# Designing a nanobody against an LprI-like protein

The target is the lysozyme inhibitor LprI-like N-terminal domain-containing protein from Enterobacteriaceae.

Target sequence: MKAYFLALPLLLSSAAAWSMSCDNPRSPYDTTYCAALEMVQGDRDLNQQYKNTMSVLSPAQKQIVKNAQISWLKVRDHECAEGSTLLLGCANEKMAARIALLKSIERECRNAGCDNANLSRIE

Starting nanobody, numbered sequentially rather than by an antibody scheme: QVQLVESGGGLVQAGGSLRLSCAASGRTFSIVAMGWFRQAPGKERDIVAAISIRDGSTYYADSVKGRFTISRDNAKNTVYLQMNSLKPEDTAVYYCNAALENPNGEPLMGSWGQGTQVTVSS

Folding the sequences together gives this model.
Amino acid sequence: MKAYFLALPLLLSSAAAWSMSCDNPRSPYDTTYCAALEMVQGDRDLNQQYKNTMSVLSPAQKQIVKNAQISWLKVRDHECAEGSTLLLGCANEKMAARIALLKSIERECRNAGCDNANLSRIE
Amino acid sequence: QVQLVESGGGLVQAGGSLRLSCAASGRTFSIVAMGWFRQAPGKERDIVAAISIRDGSTYYADSVKGRFTISRDNAKNTVYLQMNSLKPEDTAVYYCNAALENPNGEPLMGSWGQGTQVTVSS
């Protein structure tokens, strides 16, 4: 079972979907709760970006990115683990970086051509 | 380590009710909030409802407001989701999770369990 979390992008203009005012936390406990919601949104965004990136790859290139994604998940879960829990600051930072890297891969493969060395990166 | 176990799912006719339970066990850091999430086949896991442990404030997704109620029994380390007026669209695996703080005040997320299946027939 994967340690996936579901979430929503923070770039959205409409605040109605965020009834908890995560833009203005009322207490330290609201900050912790909002970090958890960010993790859920980050997980959704990561899965969507992974699918988008895969959609522009050949079958051989898909296998390279799949293996890199599996390795990246293991690194995230290992480095951000505290027992059976996940440090949210650590996980959220790593997910944002991974999403950015996958977006960069998608753009390159659409426009200029896929360099297999870039497909295998996890940093 | 904290473990969260969901129960109470089942098959119910549209318009019916179910009550889900989430029991917390094991060594725990301070639980700050608990929440219910659901994942329908082929869809992403979405938040359904959440409750702050400290002040009892609640959150509900728009699709369940007025039909679902989250509550907590402080004595039993248990969170409940009362689901009334169920619709076929509520069919999903329901998961519980928690936001916690370690002794350094760093926020943590619990692990996802197997969940409990809710099936609403038309």

Every structure and outcome here is computed, and none is measured.

## Round 1: L100I

Is L100I deleterious to binding of the target?

Prediction: Yes, it is deleterious, so the starting design remains the parent sequence. Binder L100, in CDR3, only grazes target T32 and T85, and the isoleucine variant cannot be placed reliably. Branching next to the backbone may disturb the loop, but such faint contacts do not explain the result.

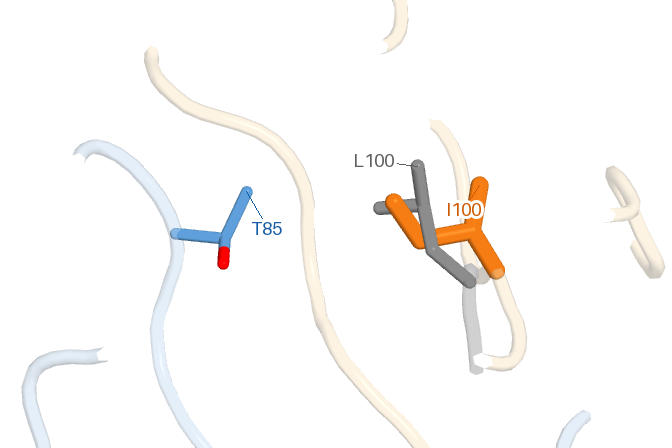
L100I near target T85, with the old side chain in gray, the new one in orange and the target in blue. In every panel, a dashed line is a polar contact in that particular model; only those that persist from model to model count as bonds in the text.

## Round 2: N104R/M109L

Is N104R/M109L likely to hurt the interaction?

Prediction: No, it should help, and this variant becomes the parent sequence. In CDR3, binder N104 has no steady partner, whereas the longer, positive arginine forms a salt bridge with target E82. Binder L109 keeps methionine's backbone hydrogen bond with target L86 and its packing against L88, while trading A36 for M39.

The pose shifts, and binder V32 and R54 leave target Y29. Charge pairing and hydrophobic fit could both contribute, but neither substitution is tested alone.

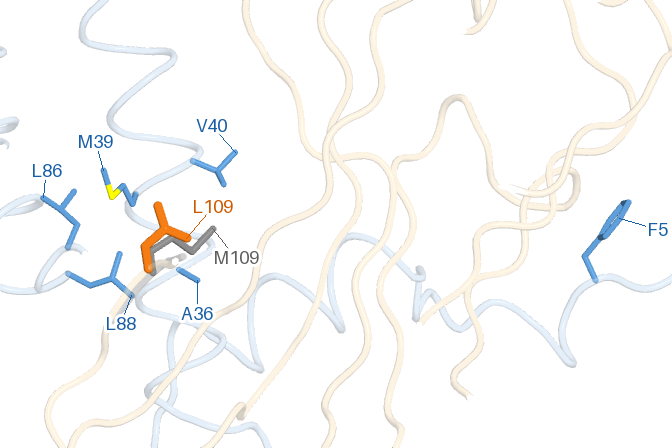
M109L among target A36, M39, L86 and L88.

## Round 3: F29Y/L108F/G110N

What does F29Y/L108F/G110N do to binding?

Prediction: It greatly impairs binding and is discarded. In the parent sequence, F29 in CDR1 rests against target E82. In CDR3, L108 lies against target E82, T85 and L87, while binder G110 has no lasting contact. The variant has no dependable pose. All three substitutions add bulk, so crowding is one possible cause.

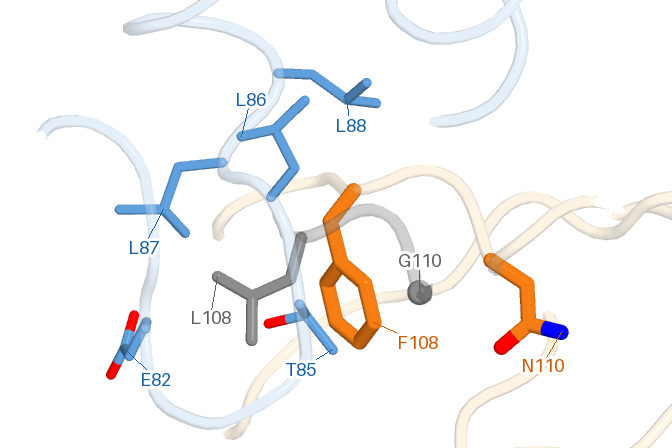
L108F/G110N beside target E82, T85, L86, L87 and L88.

## Round 4: E101T/L108P

If the parent sequence acquires E101T/L108P, which way does binding move?

Prediction: Sharply downward, most likely, so neither is kept. Binder E101 packs against and hydrogen-bonds to target T32, and binder L108 meets target E82, T85 and L87. The new contacts are too uncertain to describe. Proline restricts the backbone and might distort CDR3 just where binder L109 bonds to target L86, although threonine may share the blame.

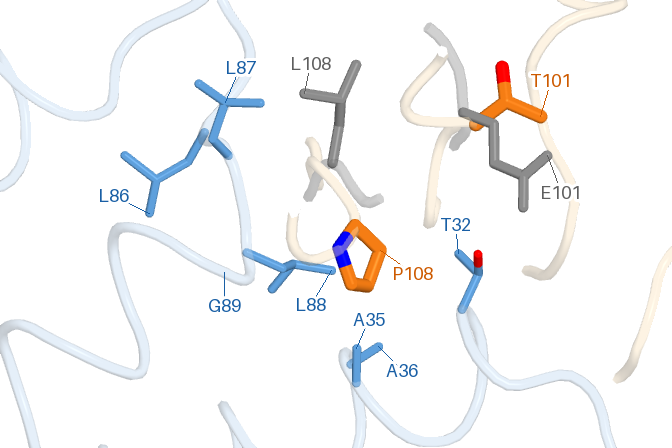
E101T/L108P laid onto the earlier design's pose, near target T32, L86, L87 and L88.

## Round 5: E101H/N102Y/R104N

Is E101H/N102Y/R104N deleterious to binding?

Prediction: Yes, strongly, and the parent sequence stands. Before the change, binder E101 hydrogen-bonds to target T32, while binder N102 touches target E82 and binder R104 pairs with its charge. No trustworthy pose emerges afterward. Asparagine cannot supply arginine's positive charge, which plausibly matters, but the new rings in CDR3 could also fit poorly.

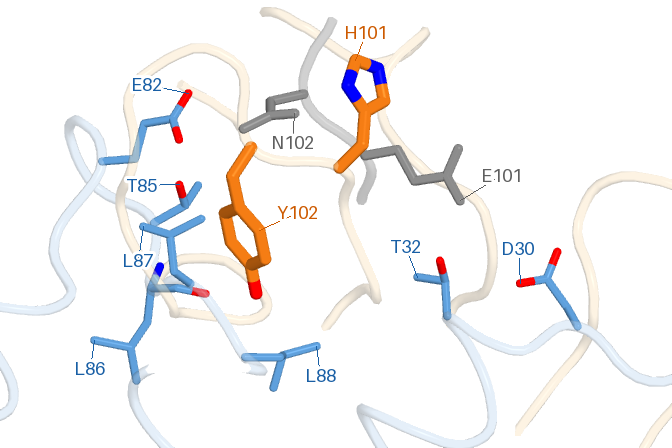
E101H/N102Y laid onto the earlier design's pose, with target D30, T32, E82 and T85.

## Round 6: S111M

Would you expect S111M to hurt the interaction?

Prediction: Yes, it likely hurts, so serine stays. Binder S111, late in CDR3, hydrogen-bonds to the backbone of target S84 in the starting design but has no stable contact in the parent sequence. Methionine finds none either. The pose moves, and the local contacts leave the loss unexplained.

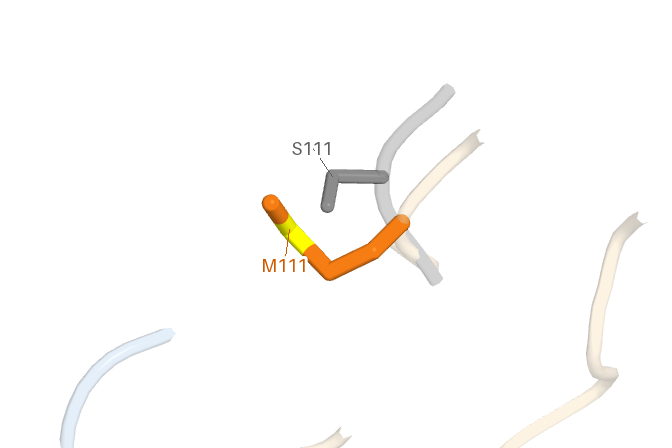
S111M with the old binder laid onto the new pose and no target residue close enough to draw.

## Round 7: R54S/N102S/E106D

How does R54S/N102S/E106D affect binding?

Prediction: It impairs binding and is not carried forward. In CDR2, R54S exchanges a salt bridge with target D30 for hydrogen bonds and packing with Y29. In CDR3, N102S loses contact with target E82, while E106D still lies against target L87. The pose shifts, returning binder V32 to target Y29. These gains may be too small to repay the losses at the target's acidic residues.

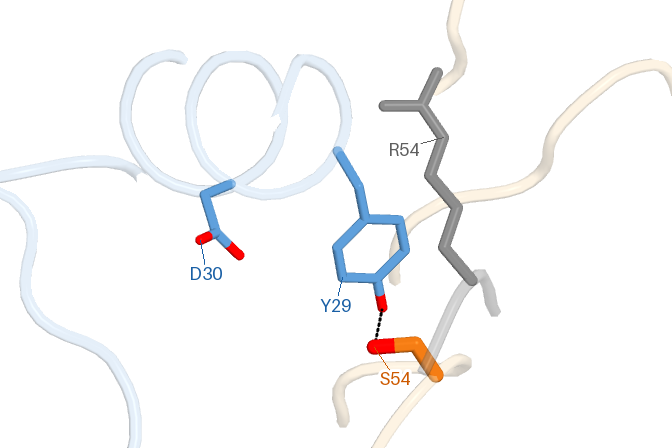
R54S next to target Y29 and D30.

## Round 8: V32N/A99L/N102Y

Suppose the parent sequence takes on V32N/A99L/N102Y: where does binding go?

Prediction: Far downward, most likely, and the variant is dropped. Binder V32 in CDR1 and A99 in CDR3 both sit against target T32, and binder N102 against target E82. The variant's placement is unresolved. A polar amide replacing valine may spoil the packing, or the larger CDR3 residues may not fit in this combination.

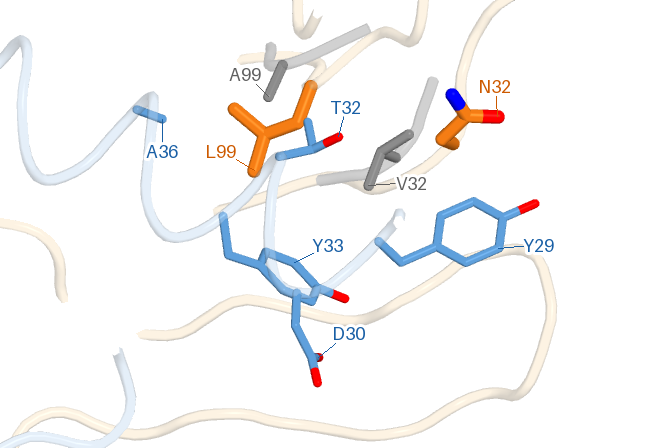
V32N/A99L near target Y29, T32, Y33 and A36.

## Round 9: D55E/L109F/G110Y

Is D55E/L109F/G110Y deleterious to binding?

Prediction: Yes, severely, so the parent sequence is unchanged. Binder D55 in CDR2 only brushes target P28, and binder G110 has no regular partner. Binder L109 is more engaged, nestling against target M39 and L88 and bonding to the L86 backbone. With no reliable pose to inspect, crowding by the adjacent aromatic rings is only an inference.

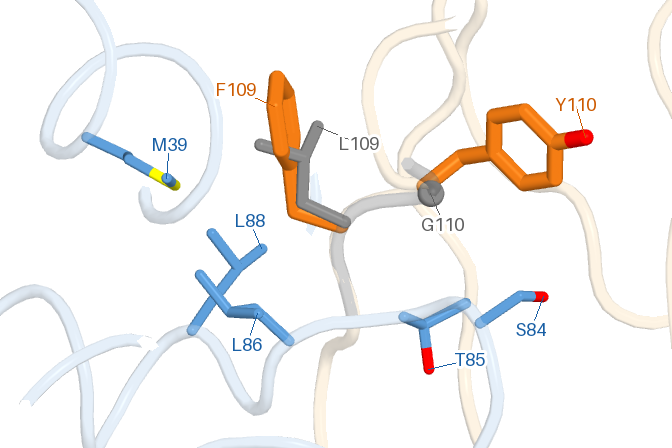
L109F/G110Y with target M39, S84, T85, L86 and L88.

## Round 10: R54K/L109F

Is R54K/L109F likely to harm the interaction?

Prediction: Yes, it likely does great harm and is set aside. In the parent sequence, R54 forms a salt bridge with target D30, and binder L109 fits against target M39 and L88. The variant's contacts cannot be assigned. Lysine preserves the charge, and L109F also appears in round 9, so suspicion falls on the rigid phenylalanine ring, though it is never isolated.

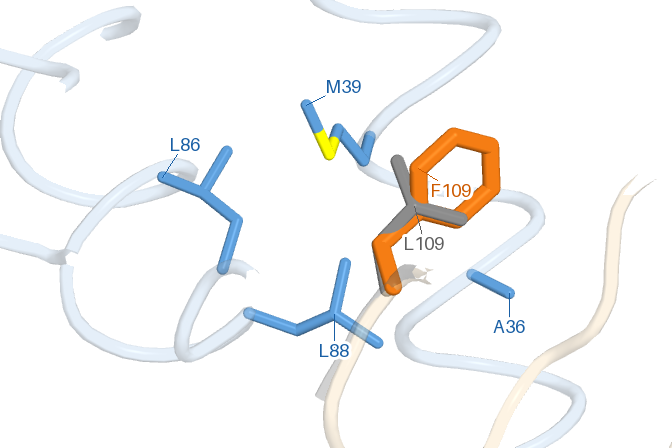
L109F among target A36, M39, L86 and L88.

## Round 11: T58S/S111P

What does T58S/S111P do to the nanobody's binding?

Prediction: It impairs binding, and both substitutions are dropped. Neither T58 in CDR2 nor S111 in CDR3 holds a steady contact beforehand. Afterward, binder S58 skims target W18, S19 and Y33, and binder P111 skims target S84 and T85. The shifted pose also brings binder V32 and R54 against target Y29. These added contacts do not account for the decline.

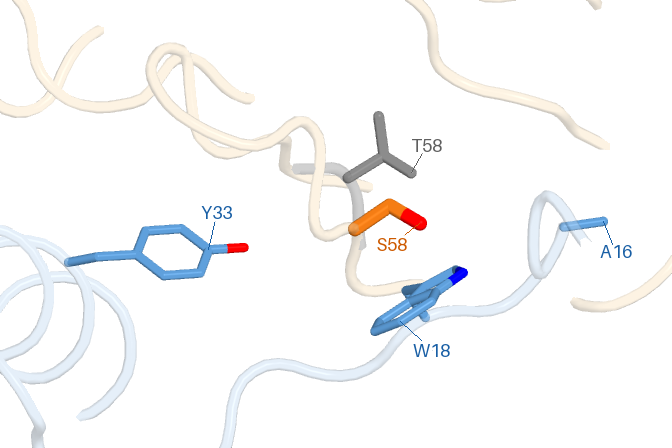
T58S near target A16, W18 and Y33.

## Round 12: V32A/L109D

If V32A/L109D enters the parent sequence, which way does binding move?

Prediction: Steeply downward, most likely, so it is rejected. The pose changes, and the shorter binder A32 loses valine's contact with target T32. Binder D109 keeps the backbone bond with target L86 and adds a hydrogen bond to T85, but gives up packing against M39 and L88. A carboxylate probably suits that greasy patch poorly, although V32A may contribute too.

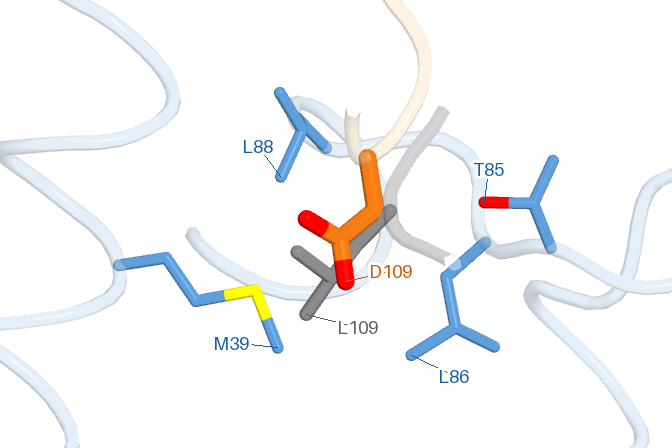
L109D beside target M39, T85, L86 and L88.

## Round 13: L108A

Is L108A deleterious to binding?

Prediction: No, it is highly advantageous, and this variant becomes the parent sequence. Binder L108 presses against target E82, T85 and L87, whereas alanine only lightly touches the target loop from T85 to L88. The pose adjusts: binder V32 and R54 gain packing with target Y29, and framework E44 with target L73.

As the only substitution, L108A earns the credit. A smaller side chain may let CDR3 settle along the target loop and improve the fit elsewhere.

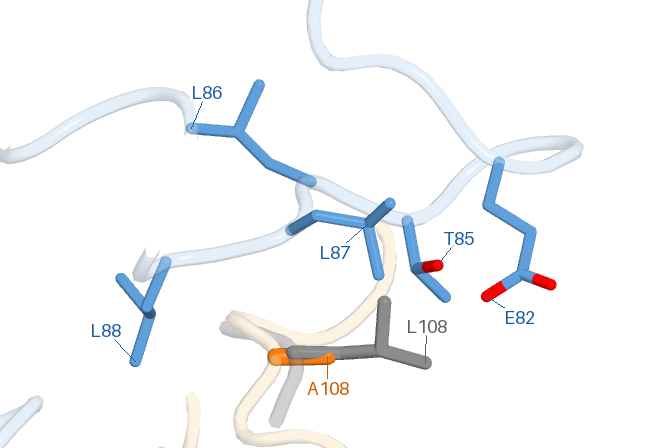
L108A alongside target E82, T85, L86, L87 and L88.

## Round 14: A99L/L100M/E101T

Would A99L/L100M/E101T be likely to hurt the interaction?

Prediction: Yes, it likely hurts, and the parent sequence is retained. All three CDR3 residues begin with only glancing contacts. Binder L99 now packs against target T32 and A36, and binder T101 hydrogen-bonds to target T32 and the P28 backbone. Binder M100, like leucine, merely grazes target T32.

As the pose shifts, however, binder E44, Y59 and E106 lose target L73, V40 and L87, respectively. Those losses may outweigh the local gains.

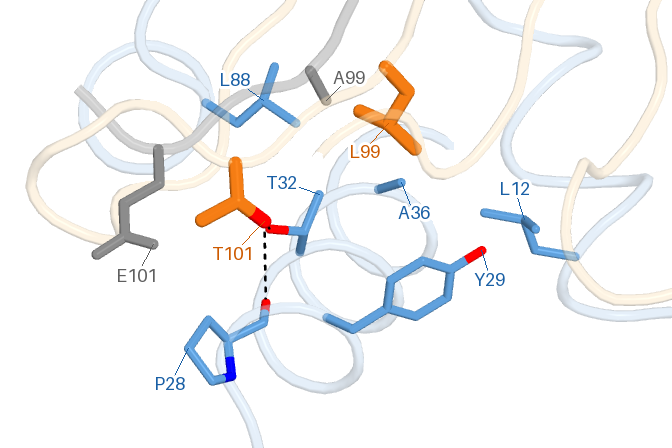
A99L/E101T with target P28, Y29, T32, A36 and L88.

## Round 15: A33G/R54S/S57R

What effect does A33G/R54S/S57R have on binding?

Prediction: It impairs binding greatly and is not kept. In CDR1, A33G exchanges packing against target W18 for a faint touch on Y29. In CDR2, R54S loses target Y29 and the D30 salt bridge. S57R forms its own bridge to target D30 and hydrogen-bonds to S27 instead of the A17 backbone.

The pose moves, adding contacts with target P28, R44 and N47 but shedding the same L73, V40 and L87 contacts as in round 14. Relocating the arginine may pull the binder into a poorer fit.

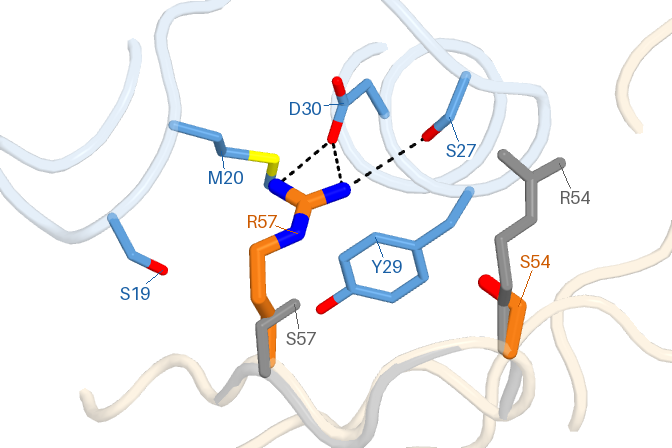
R54S/S57R near target S27, Y29 and D30, with the old binder laid onto the new pose.

## Round 16: A33G/A99L/L100M

If the parent sequence acquires A33G/A99L/L100M, where does binding go?

Prediction: Upward, most likely, making this the parent sequence. Binder L99 replaces alanine's marginal contacts with packing against target Y29, T32 and Y33. Binder M100 gains a backbone hydrogen bond to target T32 and rests on T85, while binder G33 leaves target W18 and just reaches Y29.

In the shifted pose, binder V32, F37 and E44 gain target P28, V40 and D43, respectively. Binder E44 leaves target L73, and binder R54 releases target Y29 and D30.

Round 14 shares A99L/L100M, so the difference lies in adding A33G, keeping E101, or both. Glycine may make room for leucine to reach the target's tyrosines.

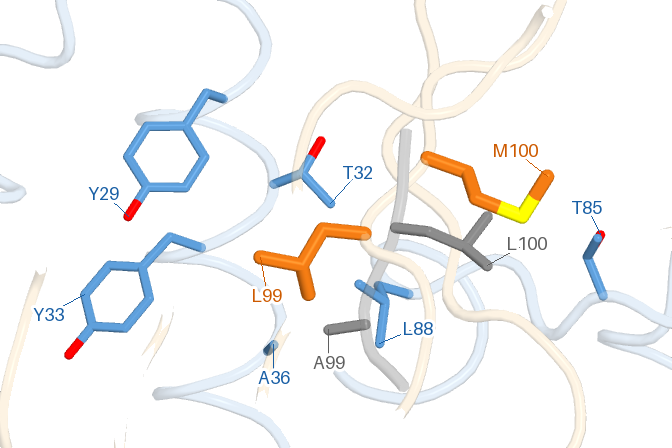
A99L/L100M among target Y29, T32, Y33 and T85.

## Round 17: L99G/M100L/A108L

Is L99G/M100L/A108L deleterious to binding?

Prediction: Yes, very much so, and the parent sequence stays. Binder G99 loses target Y29 and Y33 and scarcely reaches T32. Binder L100 keeps target T85 but lacks the hydrogen bond to T32, while binder L108 spreads over target E82, T85 and L87 again.

Binder E106 and P107 gain packing with target L87 and L88, but binder I47 and Y59 lose target Y33. Stripping the tyrosine contacts and reversing round 13 probably both carry a cost.

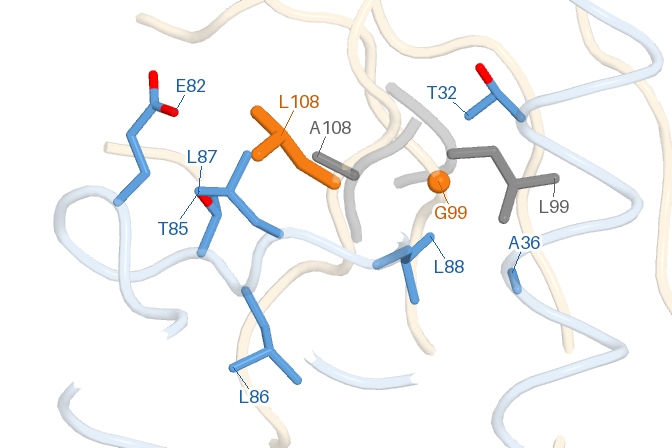
L99G/A108L with target T32, A36, E82, T85 and L87.

## What this target wants from a binder

The best design comes from round 16. It carries A33G/A99L/L100M/N104R/L108A/M109L, has a confidently modelled interface, and is predicted to bind far better than the start.

Final sequence: QVQLVESGGGLVQAGGSLRLSCAASGRTFSIVGMGWFRQAPGKERDIVAAISIRDGSTYYADSVKGRFTISRDNAKNTVYLQMNSLKPEDTAVYYCNALMENPRGEPALGSWGQGTQVTVSS

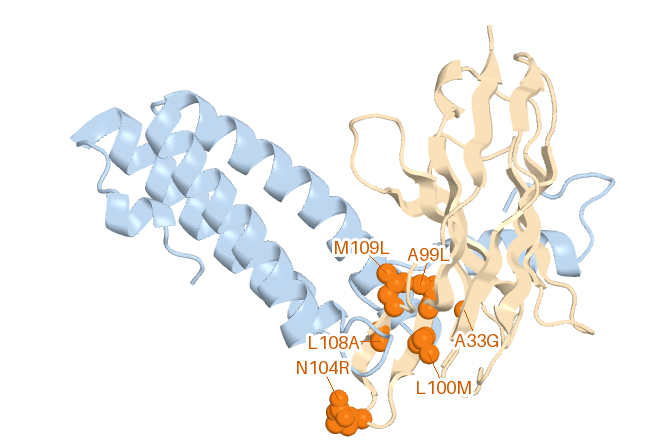
The whole final complex, with the target in pale blue, the binder in pale orange and side chains that differ from the start as orange spheres.

The predictions favor a CDR3 that pairs backbone to backbone with the target, binder P107 with target L88 and binder L109 with target L86. Between them, a small alanine at 108 is the clearest single gain. At binder 109, leucine suits target M39 and L88, while variants containing phenylalanine or aspartate fare much worse.

They also favor hydrophobic cover for target Y29 and Y33, supplied by binder L99 with V32, I47, A50 and Y59. L99 appears in an improved design only together with G33, M100 and a retained E101, so these are best treated as a set.

Complementary polar groups complete the modelled interface. Binder R104 and N102 engage target E82, while framework D46 forms a salt bridge with target R44 and framework E44 hydrogen-bonds to target N47.

The predictions discourage isoleucine at binder 100 and methionine at 111. From combined substitutions, they also caution against bulk or proline at 108, larger residues at 110, and replacing E101 or N102. A new local contact is not enough by itself, so judge each substitution by how the whole nanobody is predicted to sit.